Side-chain preferences of a nanobody against a UspA domain

A cysteine on the face of a helix sits at the centre of the site examined here, with charged residues nearby and a strand alongside. The site belongs to a UspA domain-containing protein from an unclassified Escherichia.

The target sequence was: MYRNIVIPVNVFSRDDREQAFLHAQFFANVSSGHVHLLGFIPEYLRVLERGYISDMHRFKEGLRGQAVCRLAHIAEQLVLPEGFIHTYVHFGTLPEGIKELAEQQLADVIVLGATQELGFIDMLRQFSVPLLVI

The binder, a nanobody, began as: QVQLVESGGGLVQAGGSLRLSCAASGSIFSIYAMGWYRQAPGKQRELVAVITRGGIPDYADSVEGRSTISSDNAKNTVYLQLSSLKPEDTAVYYCNALLELPSGLYSFERYWGQGTQVTVSS

This is the structural model for those sequences.
Amino acid sequence: MYRNIVIPVNVFSRDDREQAFLHAQFFANVSSGHVHLLGFIPEYLRVLERGYISDMHRFKEGLRGQAVCRLAHIAEQLVLPEGFIHTYVHFGTLPEGIKELAEQQLADVIVLGATQELGFIDMLRQFSVPLLVI
Amino acid sequence: QVQLVESGGGLVQAGGSLRLSCAASGSIFSIYAMGWYRQAPGKQRELVAVITRGGIPDYADSVEGRSTISSDNAKNTVYLQLSSLKPEDTAVYYCNALLELPSGLYSFERYWGQGTQVTVSS
């Protein structure tokens, strides 16, 4: 049932992901499933990428590099067998990234933290992948 | 498909310094970032420092102000300078590489070295 689990991760957040990770680990372990961590950059930082070309290009590369490296570190907090944790970084809007990854990986469920913004849930409801809010 | 070889570990007194090196070989053109993790006995492996191929570093809070990561891209080698060492810095230090996979999403695969022991005595 839980063969492919998508978890969006704000890589610049201090928010505790403990409960989402514990539940995802349990579901993946009982199903021999994979966890797909989708790192994203919060909107206020993405807006800063729309600056002048020379200055914004270096800022944009730095922000993307930090996001990649922070997600890799966050992934170490998951306890799953080797090869069952996958990381992806999305630099566009979060709903679009979740939809694309869920389609690409044939996701069975999307796990959202209880403190995440719920404003995009209506967009995700047009997508037939179950949502689990913890 | 990269091999990572660490060096520079050893025994040092508290307050001292060490410089760790990690040389990468193999499919090096796919390397996006390299860095260092450490694992003390009975603890989880934790990030120490990482640097992208473009030279952008990031550091864990536990070593803030006491470490410097740098790279020599011509040699495919990263260096970690540790200073003001404390006994709690005692751990096996692992080199890590992130390789970018060909896909429409930025996806990455992680490779690890065998580790090098750092021991800080009182």

All structures and outcomes were computed rather than measured, with effects on binding inferred from modelled complexes. Numbering is sequential along each chain and follows no antibody scheme.

The first candidate, S107F in CDR3, had lower predicted affinity than the starting design. The serine had rested against target Y88, whereas the phenylalanine variant could not be placed reliably on the target, leaving the cause uncertain.

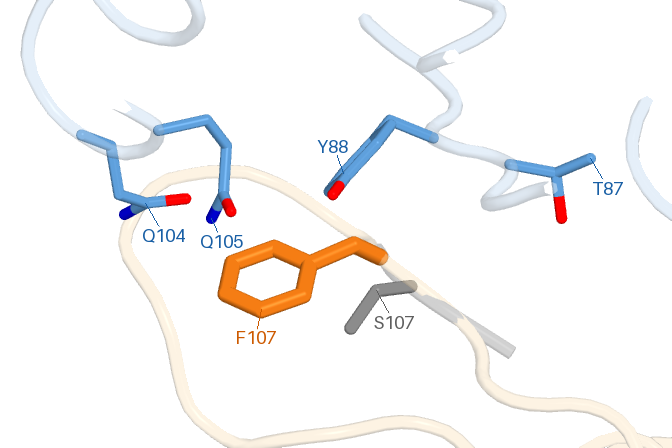
S107F is shown near target T87, Y88, Q104 and Q105, with the old side chain gray, the new one orange and target residues blue. Throughout, dashed lines are the polar contacts of just the one model drawn; the text counts only contacts that most of the models share.

Introducing G104K into CDR3 was predicted to improve binding, and the edit was carried forward. Neither glycine nor lysine made a consistent contact with the target, and binder Y106 lost its packing against target V89. The contacts did not explain the gain.

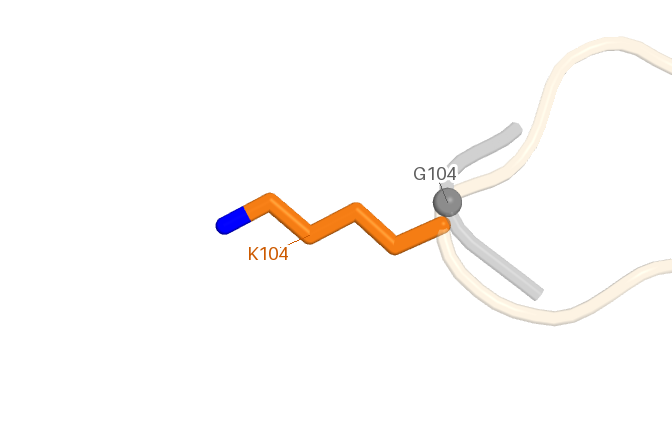
G104K is shown with no target residue close enough to draw.

Compared with the best design so far, the binder carrying V50Y in CDR2 gained predicted affinity, and the edit was kept. Both residues lay against target C69, while binder I56 acquired a contact with target E61. The longer tyrosine may have covered the helix more fully.

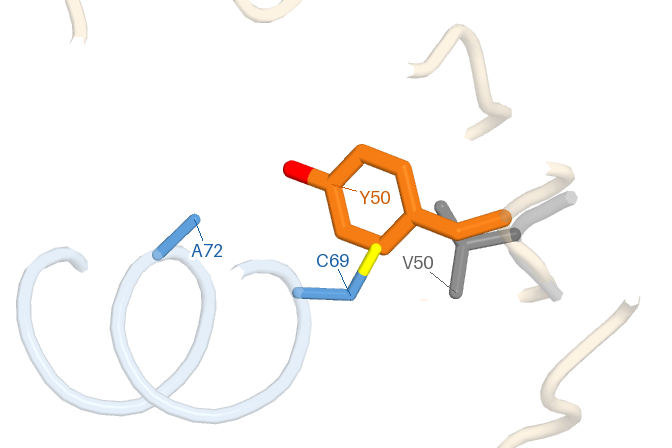
V50Y is shown with target C69 and A72.

The F108Y variant's predicted affinity increased, so this CDR3 edit was also retained. Like phenylalanine, tyrosine packed against target V68 and V89 and formed backbone hydrogen bonds with target T87. Elsewhere, binder I56 lost its contacts, but binder Y32 reached target R64, and salt bridges joined binder E100 to target R64 and binder D61 to target R14. The benefit may therefore have come from a small adjustment across the interface.

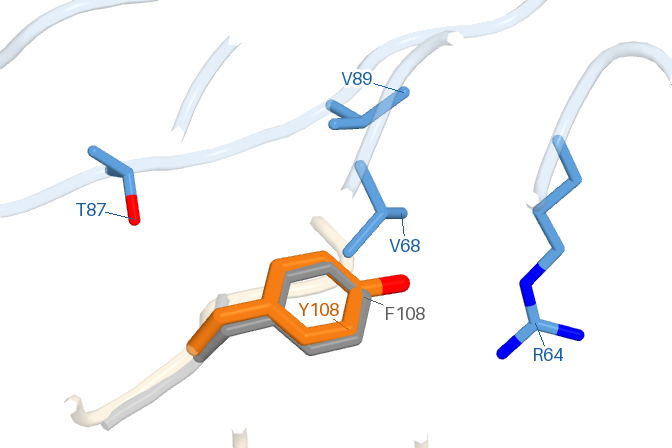
F108Y is shown with target R64, V68, T87 and V89.

With Y50M, binding was expected to stay about the same, and tyrosine was left in place. Binder Y50 by now touched target A72 as well as C69, whereas methionine met only C69. The salt bridge to target R14 disappeared, perhaps offset by a new one between binder R45 and target E76 and a hydrogen bond from binder Y37 to the target H73 backbone.

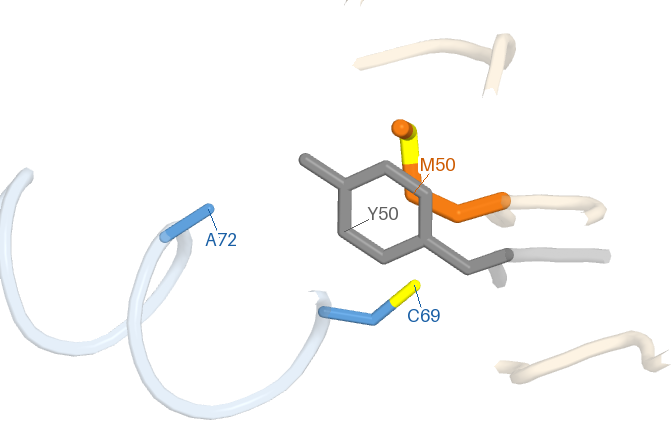
Y50M is shown with target C69 and A72.

Relative to the best design so far, the Y50F candidate lost predicted affinity. Without its hydroxyl, the ring stayed on target C69 but left A72 for G65 and Q66. The hydroxyl may help to position an aromatic ring here, although flexible methionine had managed without one.

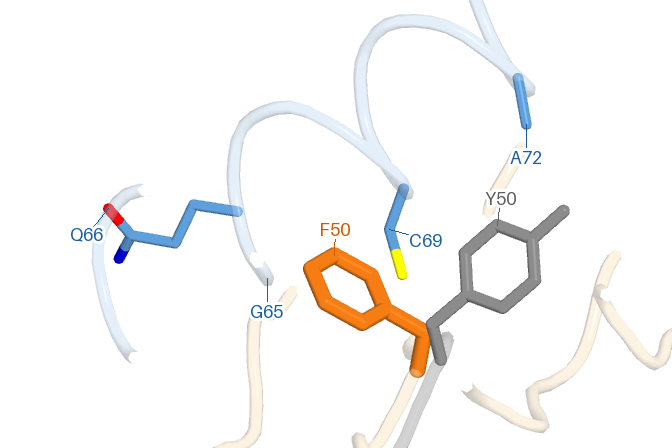
Y50F is shown with target G65, Q66, C69 and A72.

The Y108W variant's computed affinity fell sharply. Tryptophan still touched target V68 and V89 and added Y88, but the backbone hydrogen bonds with target T87 were lost. The larger ring probably displaced the CDR3 backbone from the target strand, a cost that extra packing could not repay.

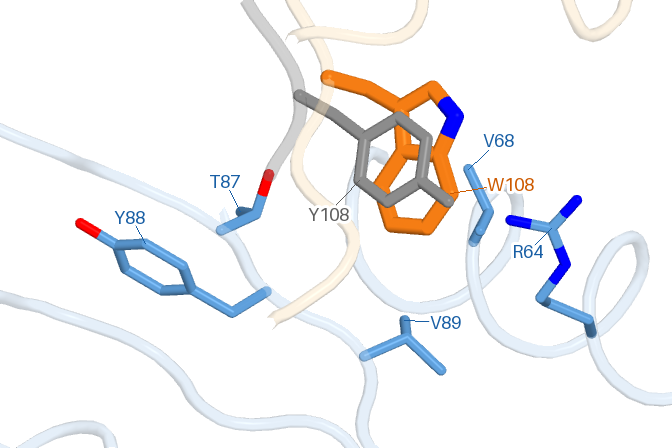
Y108W is shown with target R64, V68, T87, Y88 and V89.

Placing L98Y in CDR3 was predicted to weaken binding greatly. Tyrosine met the same target residues as leucine, V68, C69 and A72. However, binder L47 came away from target H73, and the salt bridges from binder D58 and D61 to target R70 and R14 broke. Extra bulk at the centre may have levered this flank off the target.

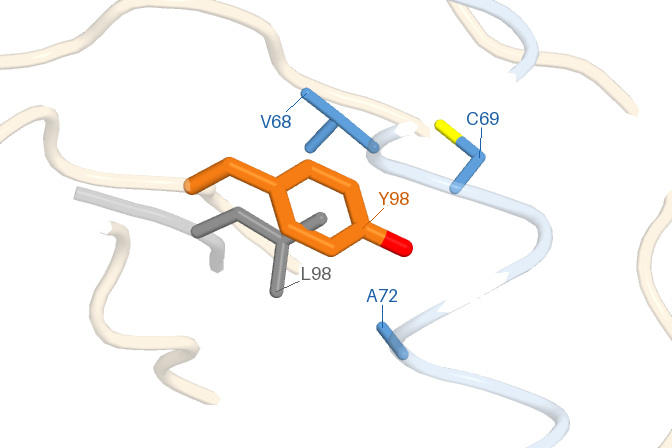
L98Y is shown with target V68, C69 and A72.

Against the best design so far, the binder carrying S107H showed essentially no change in predicted affinity, and the edit was not adopted. Histidine lay against target Y88 as serine had. Binder E109 gained contacts with target H86, while links to target R14 and I85 lapsed. This tolerance suggested that a ring alone did not account for the result with phenylalanine.

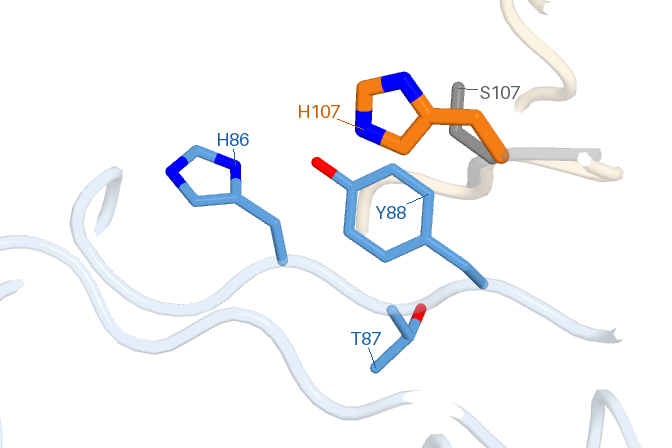
S107H is shown with target H86, T87 and Y88.

The modelled affinity of the CDR3 variant L105D decreased. Leucine had nestled among target Y88, H90, E100 and L101. Aspartate made a backbone hydrogen bond with target V89 but gave up that packing and brought its negative charge close to target E100, which also lost a contact that binder K104 had by then acquired. Both lost packing and repulsion plausibly contributed.

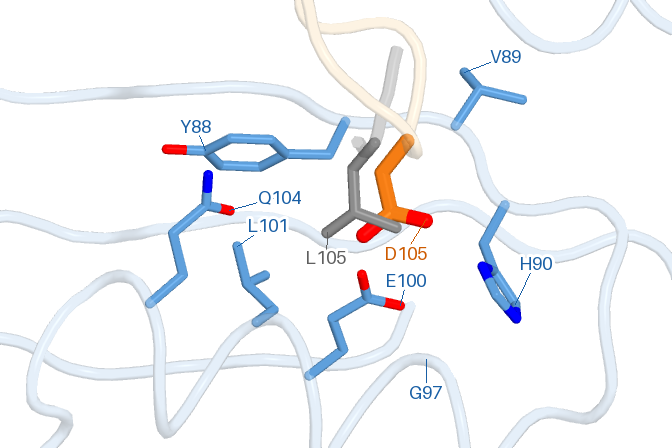
L105D is shown with target Y88, V89, H90, G97, E100, L101 and Q104.

Introducing D58S into CDR2 was expected to weaken binding. Aspartate had formed a salt bridge with target R70, whereas the short, neutral serine only grazed target Q66. New contacts with target E61, H73 and E76 did not compensate, which suggested that the charge pair mattered.

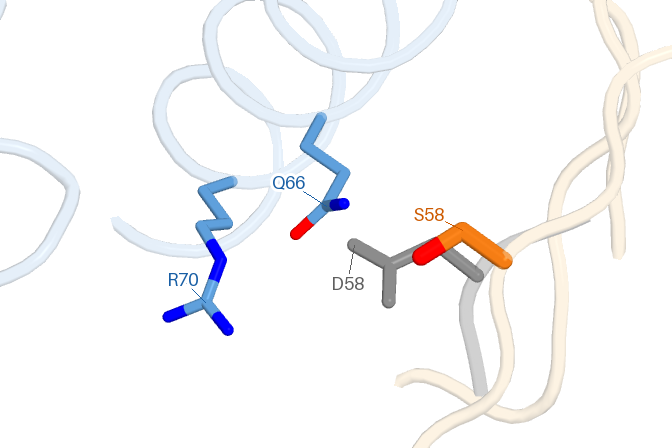
D58S is shown with target Q66 and R70.

Compared with the best design so far, the candidate with A33Y in CDR1 showed a large loss of predicted affinity. Alanine had only brushed target C69, while tyrosine pressed against both V68 and C69. Contacts with target H73, R70 and R14 vanished, as with L98Y, again suggesting crowding over the helix.

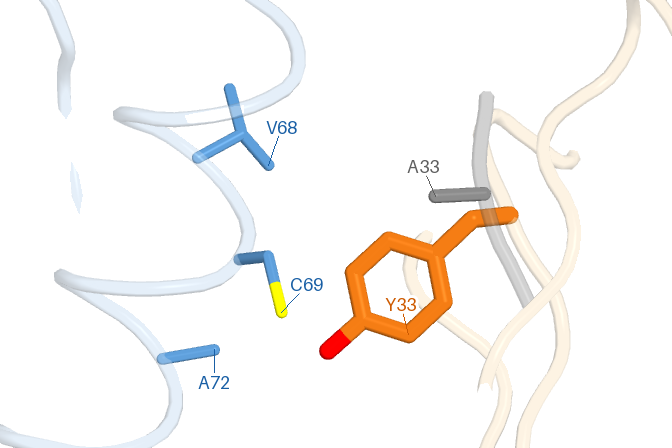
A33Y is shown with target V68, C69 and A72.

Predicted affinity dropped steeply for the CDR1 variant Y32D. Tyrosine had covered target R64, G65 and V68 and hydrogen-bonded to the G65 backbone, but with aspartate no dependable binding arrangement emerged. Glycine leaves a helix surface open to a flat ring, and a short, charged side chain was probably a poor substitute.

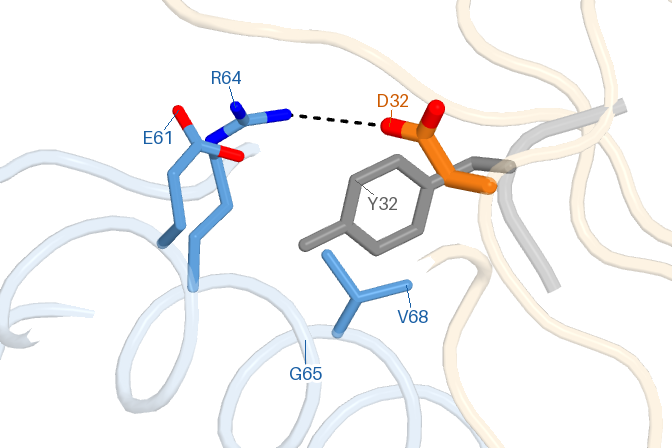
Y32D is shown with target E61, R64, G65 and V68.

With L98M in the binder, binding was predicted to weaken. Methionine preserved the contacts with target V68 and A72 but lost the one with C69. Taken with L98Y, this suggested that the compact, branched shape of leucine mattered beyond its hydrophobicity.

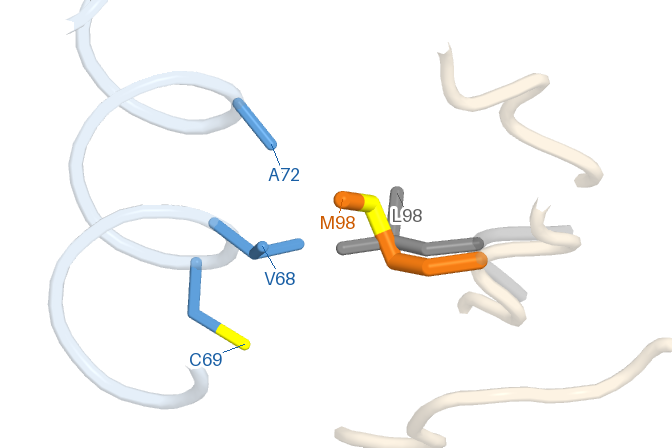
L98M is shown with target V68, C69 and A72.

Relative to the best design so far, the L105G candidate lost computed affinity. Glycine made no lasting contact where leucine had met target Y88, H90, E100 and L101, and binder K104 again parted from target E100. Since no charge was added, lost packing or a looser loop seemed sufficient to cause harm.

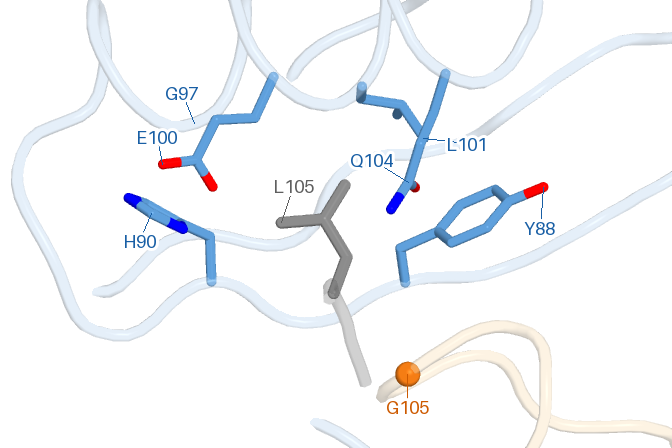
L105G is shown with target Y88, H90, G97, E100, L101 and Q104.

The A33L variant's predicted affinity decreased greatly. Where alanine had skimmed target C69, leucine lightly touched G65, V68 and C69. Binder T52 and G54 gained hydrogen bonds to target E61, but the contacts with target H73, R70 and R14 were again lost. Aliphatic bulk here apparently shifted the binder much as aromatic bulk had.

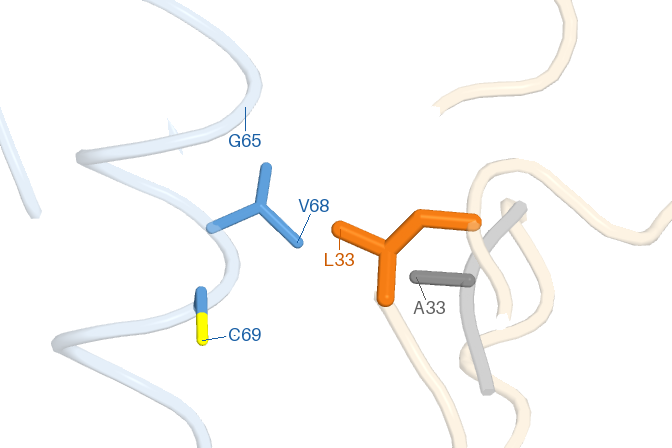
A33L is shown with target G65, V68 and C69.

Introducing Y50K was predicted to weaken binding severely. Tyrosine had covered target C69 and A72, and the lysine variant yielded no trustworthy complex. Because methionine, of similar length, was tolerated, the likely difficulty was burying a charge against this nonpolar patch.

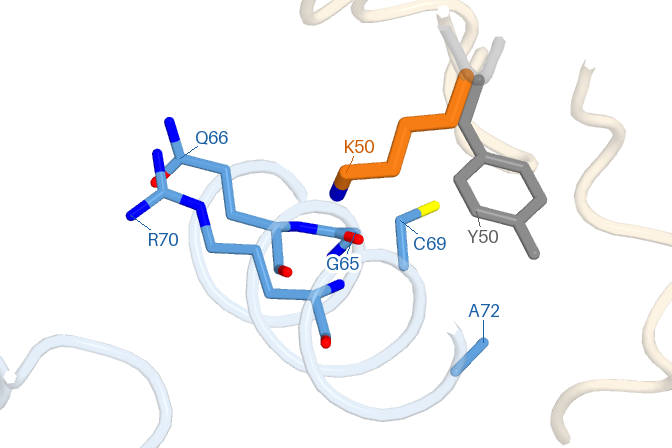
Y50K is shown laid onto the earlier design's pose, with target G65, Q66, C69, R70 and A72.

Against the best design so far, the binder carrying Y50T showed a loss of modelled affinity. Threonine kept the contact with target C69 but not A72, and renewed packing of binder I56 on target E61 and G62 did not make up the difference. Like the original valine, it was probably too short to fill the space.

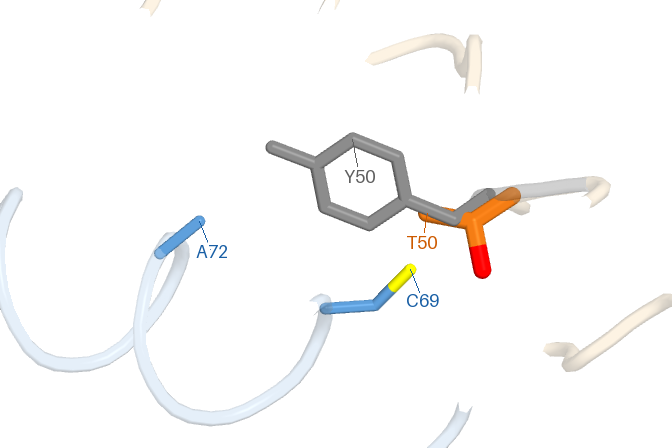
Y50T is shown with target C69 and A72.

The best design overall was V50Y/G104K/F108Y. It was predicted to bind far better than the starting nanobody, although confidence in its modelled interface was only moderate.

Its sequence was: QVQLVESGGGLVQAGGSLRLSCAASGSIFSIYAMGWYRQAPGKQRELVAYITRGGIPDYADSVEGRSTISSDNAKNTVYLQLSSLKPEDTAVYYCNALLELPSKLYSYERYWGQGTQVTVSS

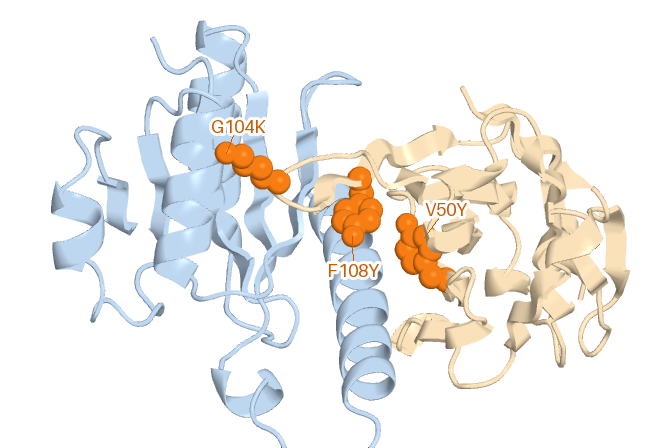
The whole final complex is shown with the target pale blue, the binder pale orange and the V50Y/G104K/F108Y side chains as orange spheres.

The predictions favored a binder that covers the target helix around G65, V68, C69 and A72 with closely fitted, uncharged side chains. In the binder, this meant tyrosine at 32, a small alanine at 33, leucine at 98, and tyrosine or methionine at 50. Along the target strand, they favored binder Y108 with its backbone bonded to target T87, and binder L105 lodged between target Y88 and the neighboring helix. At the margins, they preferred an aspartate at binder position 58 facing target R70, serine or histidine at 107 and, for unclear reasons, lysine at 104.

The predictions disfavored the charged residues tried at binder positions 32, 50 and 105, added bulk at 33, 98 and 108, and removal of the side chain at 105. They also weighed against methionine at 98, phenylalanine at 50 or 107, and short, branched residues at 50. A larger side chain that touched more of this target was a poor exchange when it cost the backbone pairing with T87 or the contacts around R70 and H73.